Reading a nanobody interface on a bacterial Sel1 repeat family protein

The starting design is a 118-residue nanobody against a bacterial Sel1 repeat family protein. Its CDR2 rests on a mostly hydrophobic patch formed by target helices, while CDR1 and CDR3 meet a nearby loop. All the structures and binding outcomes here come from computation, and none has been measured.

Target sequence: MSALGVFRKTLAAASPPEGADLALQAIWWAGRGDWTQAHECAQANEGDPDCDWAHAWLHRKEGDLGNARYWYRCAGRPTPTSSLEQEWMEIATTLLARPLTTLRAES

Starting nanobody: EVQLVESGGGLVQPGGSLRLSCAASGFNLNKYYMSWVRQAPGKGLEWIGRILFLGLVLYNPSLQSLVTISRDNSKNTLYLQMNSLRAEDTATYYCARGSLRNGRLAYWGQGTTVTVSS

Computed backbone of the complex, before any changes:
Amino acid sequence: MSALGVFRKTLAAASPPEGADLALQAIWWAGRGDWTQAHECAQANEGDPDCDWAHAWLHRKEGDLGNARYWYRCAGRPTPTSSLEQEWMEIATTLLARPLTTLRAES
Amino acid sequence: EVQLVESGGGLVQPGGSLRLSCAASGFNLNKYYMSWVRQAPGKGLEWIGRILFLGLVLYNPSLQSLVTISRDNSKNTLYLQMNSLRAEDTATYYCARGSLRNGRLAYWGQGTTVTVSS
């Protein structure tokens, strides 16, 4: 089963999987249809490109396209032409596969 | 206090296998992203893989056939099984804990050195 498939199965649980970061939590709540919880997770770390991407998606979902374009810019992403559902899957797949080589190691 | 202690490194011949351990204390390792990262002499950090929720493991595609990440929750220990080792696998191997905010590796062990040589 793909990583996206496993992630989708977790939507049956009462809360996001333990260990998921804020961006993954935002997309998880979005997948549950809970816009308010998803938005709270995304805004908890504004300036993080992954949270900003989820934030942009949420405003696109609600139809606030001006605000959505602002957050896509913050995330460094183009405004998409795909459906909301297709973009949700793209965000989830991307966040699950994030290459650790883009993360700063600290010691 | 959060601590991660790697062990199991050493000298191994090409084609050999090793299992590295990362003993965690001060937190429950199954509640965080846990990663293995290596650094060959004179090189940058190379991600090996990470273990996520529900035991899902994501691997660096270039290493996926050679490595397996697992954990033993009763011992609060993360493992890296390495097979068919080559000279280019010579490196210091680190385990690290991801941040719940952004997934960044925030806590690191001291590393364990693996040398693959005839």

Numbering runs sequentially along each chain and follows no antibody scheme. Each variant is built on, and compared with, the best design so far, called the working design.

The first variant is Y33A, in CDR1, where the binder's Tyr33 lies against target Gly19 and Ala20. The computed result is much weaker binding, and the variant has no reliable pose. The ring probably supplies surface against this small-residue loop that a methyl group cannot replace in this background.

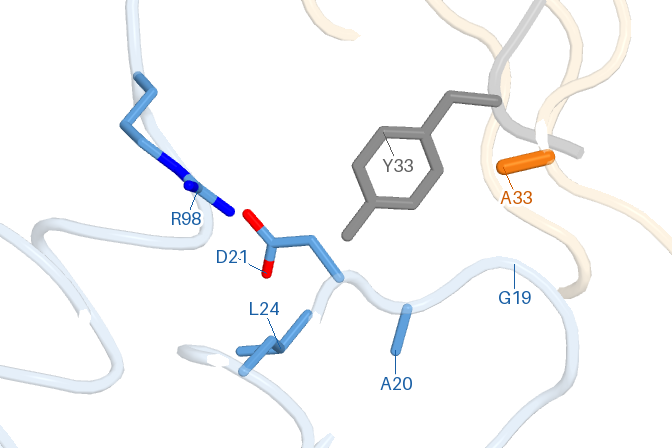
Y33A near target Gly19, Ala20 and Leu24, with the old side chain in gray, the new one in orange and target residues in blue. In every panel, a dashed line is a polar contact in that particular model; the text goes by what most predictions agree on, which may be fewer bonds.

Y33E puts an acid in place of the same ring over target Gly19 and Ala20. Relative to the working design, it greatly weakens the predicted association. Again no pose can be trusted. A plausible reading is that glutamate gives up the ring's packing, and neither of those target residues offers a charge to pair with.

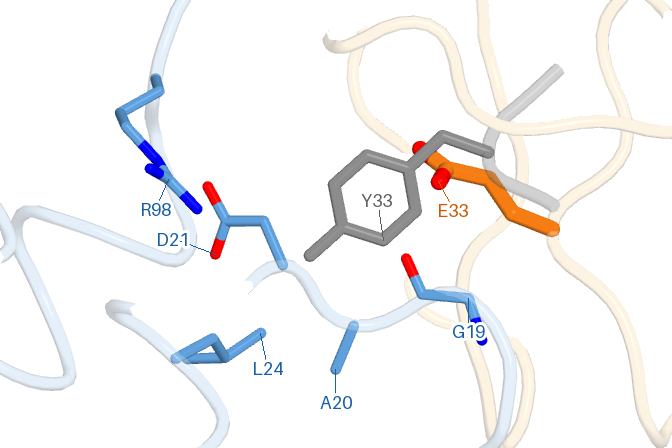
Y33E with target Gly19, Ala20, Asp21, Leu24 and Arg98.

K31R changes the CDR1 lysine that rests against target Glu18 and forms a salt bridge with it. With this edit, affinity is expected to decrease. The binder cannot be placed with confidence, so contacts give no explanation. Since the charge is retained, the shape of the charged group may matter.

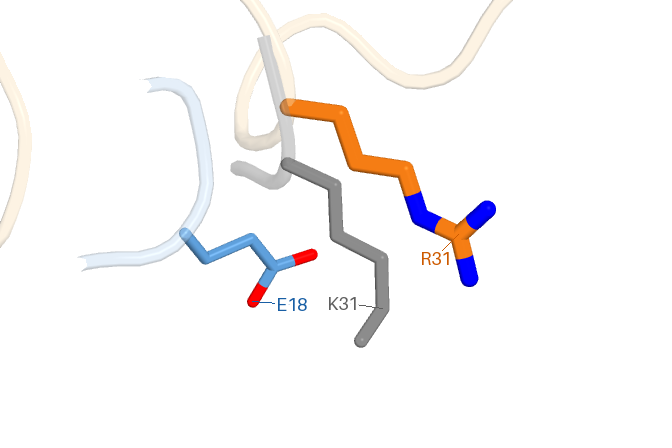
K31R beside target Glu18.

L58I moves the branch point of a CDR2 side chain that contacts target Leu96. For this variant, the modelled interface binds better, and L58I joins the working design. Ile58 only grazes target Ala3, Leu96 and Ala97, but binder framework residue Trp47 gains contact with target Pro99. The benefit may come from how the surrounding surface settles.

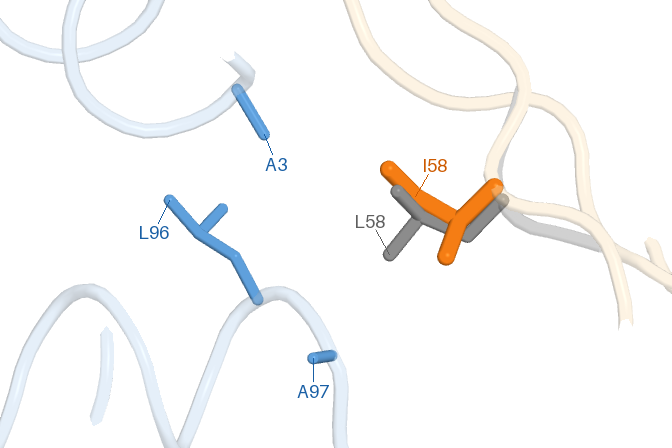
L58I among target Ala3, Leu96 and Ala97.

Y33A is now made with Ile58 present, where binder Tyr33 touches target Gly19, Ala20 and Leu24. The predicted affinity falls far short of the working design's. No dependable pose emerges, which suggests that this background also relies on the ring to seat CDR1.

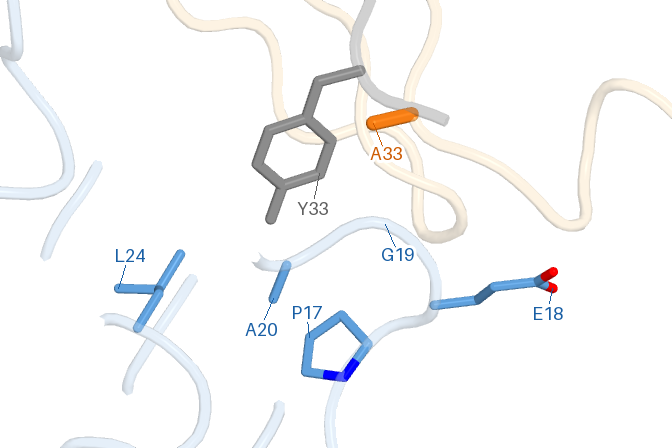
Y33A with target Pro17, Glu18, Gly19, Ala20 and Leu24.

A106D adds a charge in CDR3, where the binder's alanine only brushes target Glu106. The edit appears favorable to modelled binding and is carried forward. Asp106 holds no lasting contact with the target, while binder Trp108 picks up packing against target Arg104. An acid placed near another acid is no obvious gain, so the effect is probably indirect, perhaps through the conformation of the CDR3 base.

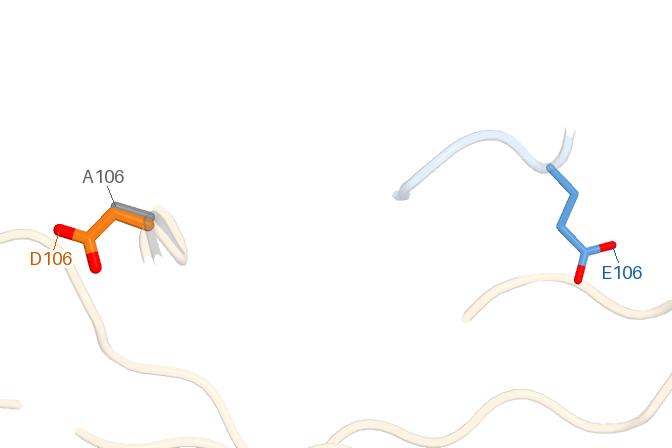
A106D near target Glu106.

Y33A is next made on L58I/A106D, with binder Tyr33 still against target Gly19, Ala20 and Leu24. The calculation gives tighter binding, and the working design becomes Y33A/L58I/A106D. Ala33 scarcely reaches target Gly19. Elsewhere, binder Leu54 gains contact with target Val6, and binder Arg50 loses a hydrogen bond to the backbone of target Arg98.

Only A106D separates this variant from the previous Y33A variant, so the value of the ring depends on that background. The contacts do not really explain the reversal. One possibility is that, with Asp106 present, the binder no longer needs the ring to hold its pose, and removing the bulk lets CDR2 settle.

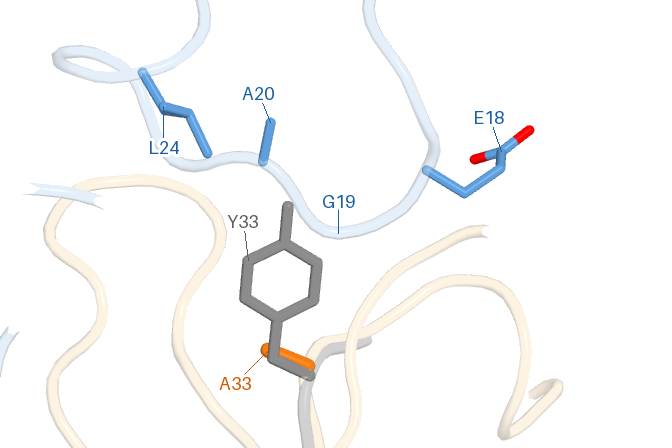
Y33A with target Glu18, Gly19, Ala20 and Leu24.

S99N enlarges a CDR3 serine that has only marginal contact with target Asp21. Compared with the working design, the predicted association is essentially unaltered, and serine stays. Asn99 is just as marginal against that aspartate, so its amide apparently finds nothing useful to do. Binder Trp108 loses contact with target Leu103 at no evident cost.

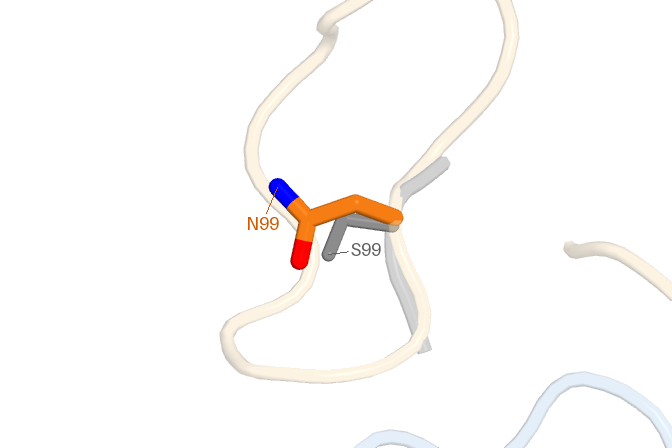
S99N, with no target residue close enough to be drawn.

L54D replaces the CDR2 leucine that now leans on target Val6. Affinity is expected to drop sharply, and the variant has no trustworthy pose. Aspartate holds its charge close to the backbone, so it would probably have to shed water beside the valine while offering little nonpolar surface in return.

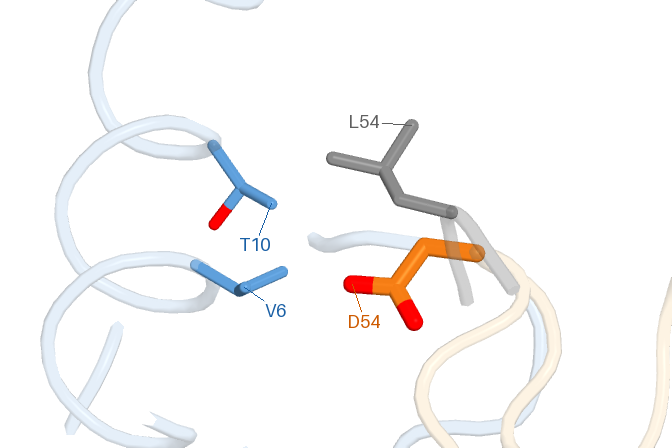
L54D laid onto the earlier design's pose, near target Val6 and Thr10.

S35Y introduces a large ring at a CDR1 serine that only just reaches target Leu100. The interface of this variant is predicted to bind worse. Tyr35 does pack against that leucine, so the added contact does not account for the result. The ring may crowd a space better suited to a small residue.

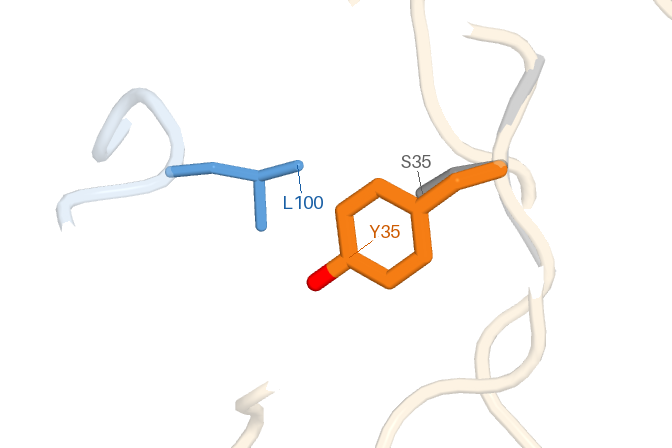
S35Y beside target Leu100.

L105I reshapes the CDR3 leucine that sits against target Leu100. Its computed affinity trails that of the working design. Ile105 gives up that packing and only skims target Thr102 and Leu103, while binder Arg50 trades a hydrogen bond to the backbone of target Leu95 for one to that of target Arg98. Branching nearer the backbone probably puts the hydrophobic bulk in a less useful place.

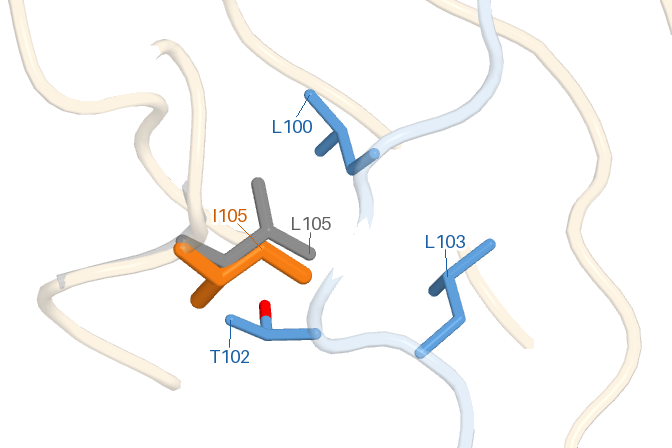
L105I with target Leu100, Thr102 and Leu103.

G103Q adds a side chain to a CDR3 glycine whose backbone hydrogen-bonds to target Asp21. In the working design, this edit seems unfavorable to predicted binding. Gln103 keeps the backbone bond, contacts target Asp21 and Arg98, and hydrogen-bonds to the latter. Binder Trp47 gains contact with target Leu100. Binder Arg50 switches a hydrogen bond from the backbone of target Leu95 to that of Arg98, and its charge no longer sits close to that arginine's.

Most of these changes look helpful, so they do not explain the loss. Glycine may allow a loop shape that is costly for glutamine.

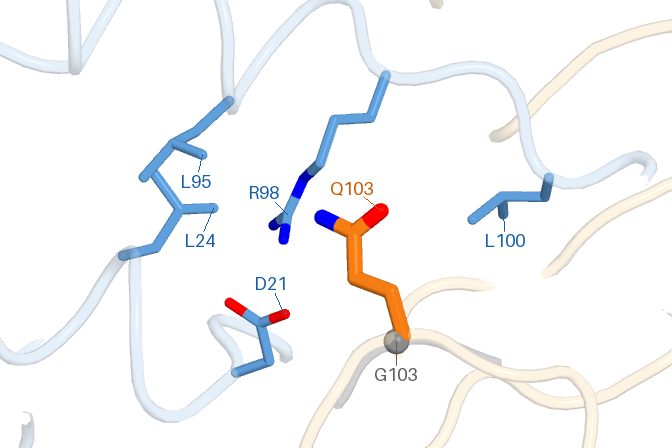
G103Q with target Asp21, Leu95, Arg98 and Leu100.

L54E returns to the binder leucine touching target Val6. Computed binding is about unchanged, and leucine is retained. Glu54 still lies against the valine. Its extra methylene, compared with aspartate, probably preserves some nonpolar contact and lets the carboxylate reach water. Charge alone therefore cannot account for L54D, and side-chain length looks important.

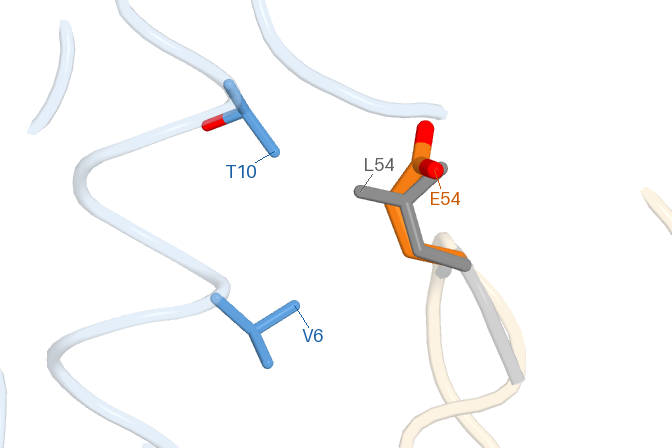
L54E near target Val6 and Thr10.

F53W enlarges the CDR2 ring nestled among target Val6, Phe7, Thr10, Pro17 and Leu96. Against the working design, the modelled association hardly changes, and phenylalanine stays. Trp53 keeps target Phe7, Pro17 and Leu96, loses Val6 and Thr10, and adds Ala20. Binder Gly103 also loses its backbone bond to target Asp21. The pocket seems to accept a larger, mostly nonpolar ring by exchanging contacts.

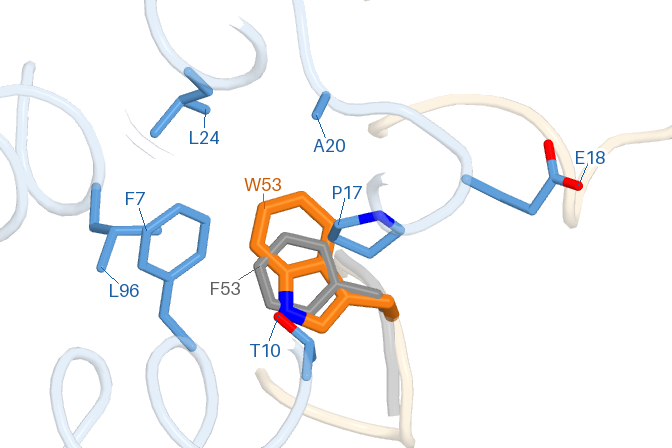
F53W among target Phe7, Thr10, Pro17, Ala20 and Leu96.

F53Y adds a hydroxyl to the same ring in that largely hydrophobic pocket. Here affinity is predicted to fall steeply. The pose shifts, leaving Tyr53 against target Pro17 and Glu18, with a backbone-to-backbone hydrogen bond to the latter. Binder Leu54 loses target Val6, and binder Trp108 loses target Leu103. Since tryptophan is tolerated, the likely trouble is burying a polar group at the ring's tip, more than overall size.

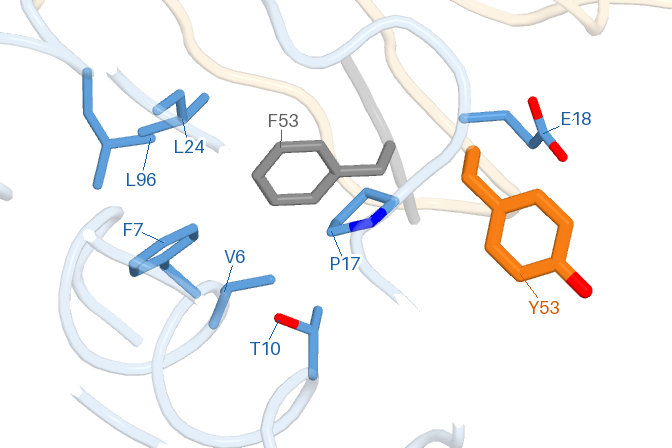
F53Y with target Val6, Phe7, Pro17, Glu18 and Leu96.

R101K alters a CDR3 arginine that contacts target Leu22 and Asn45, pairs backbone to backbone with Leu22, and hydrogen-bonds to Asn45 and the backbone of target Ala44. This variant's interface is predicted to bind about equally well, and arginine remains. Lys101 keeps the backbone pairing and the packing against Asn45 but drops the other hydrogen bonds, while binder Trp47 gains target Leu100. The backbone pairing and a long side chain may be what count here.

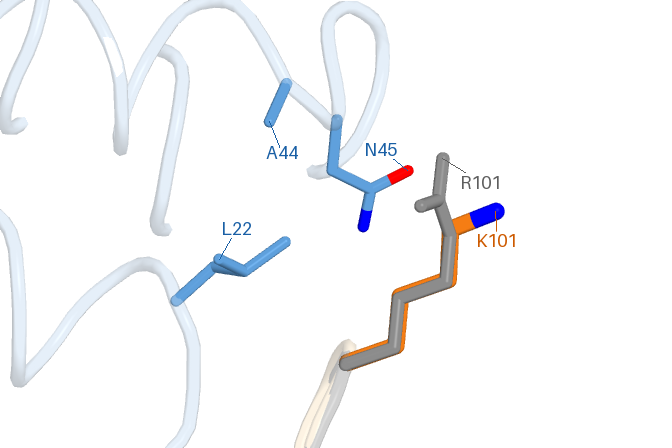
R101K with target Leu22, Ala44 and Asn45.

L105Y puts an aromatic ring where the binder's leucine meets target Leu100. The expected affinity is below that of the working design. Tyr105 contacts target Leu100 and Thr101, but binder Arg101 loses its backbone pairing with target Leu22, and binder Trp108 loses target Leu103. Fitting the larger ring probably disturbs the rest of CDR3. Together with L105I, this points to a site that is particular about shape.

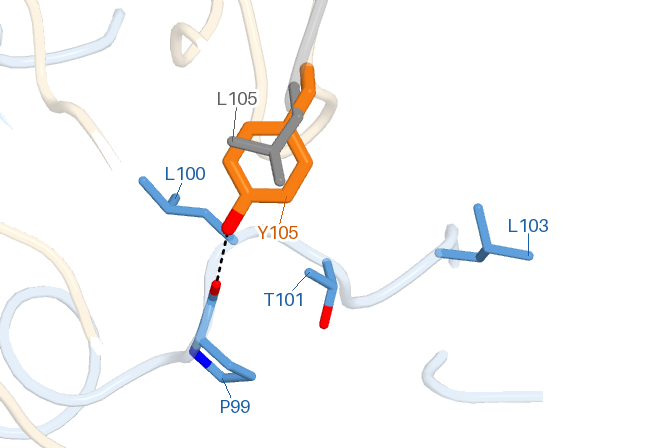
L105Y with target Pro99, Leu100, Thr101 and Leu103.

R50E reverses the charge of a CDR2 arginine that hydrogen-bonds to the backbone of target Leu95 and Leu96 while lying near the like charge of target Arg98. The edit looks strongly unfavorable to computed binding. The nanobody adopts a different pose, in which Glu50 forms a salt bridge with target Arg32. Glutamate cannot donate hydrogen bonds to backbone carbonyls, and those bonds probably outweigh any relief from repulsion.

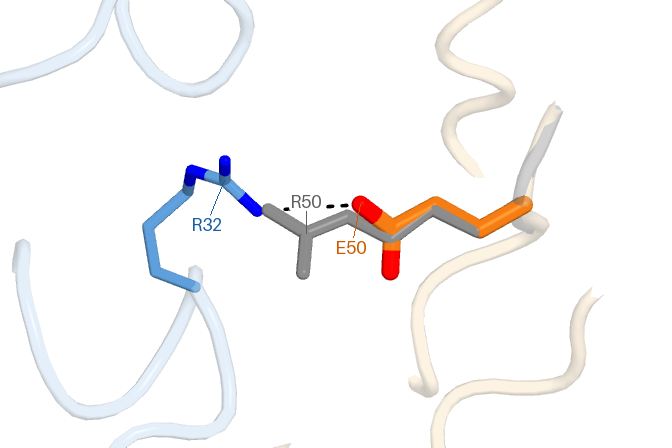
R50E near target Arg32, with the old binder laid onto the new pose.

The best design of the series is Y33A/L58I/A106D. It is predicted to bind far better than the start, and its interface is modelled with confidence.

Final nanobody: EVQLVESGGGLVQPGGSLRLSCAASGFNLNKYAMSWVRQAPGKGLEWIGRILFLGLVIYNPSLQSLVTISRDNSKNTLYLQMNSLRAEDTATYYCARGSLRNGRLDYWGQGTTVTVSS

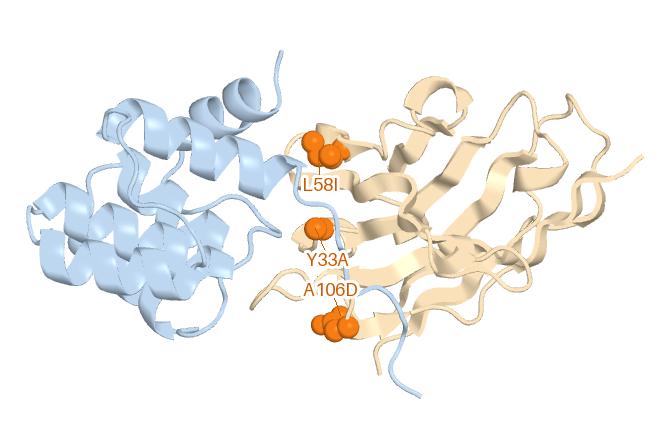
The whole final complex, with the target in pale blue, the binder in pale orange and the side chains changed by Y33A/L58I/A106D as orange spheres.

For this target, the predictions favor a hydrophobic CDR2 face anchored by hydrogen bonds to the target's backbone. Binder position 53 suits phenylalanine or tryptophan in the pocket around target Phe7, Pro17 and Leu96. Binder Leu54, Leu56 and Ile58 cover the neighboring helical surface, with isoleucine preferred over leucine at 58 and glutamate tolerated at 54. Binder Arg50 is worth keeping for its backbone bonds despite the nearby positive charge.

Along the target loop from Glu18 to Leu22, the predictions favor lysine at binder position 31 for the salt bridge, arginine or lysine at 101 with its backbone pairing intact, and glycine at 103. Around target Leu100, they favor leucine at binder position 105 and the small serine at 35. Aspartate is preferred at binder position 106, and alanine at 33 is favored only once that aspartate is present.

The binder edits to avoid, by these predictions, are tyrosine at 53, aspartate at 54, charge reversal at 50, and loss of Tyr33 without Asp106. Extra bulk at 35, 103 or 105 is also disfavored, even where it adds contacts with the target.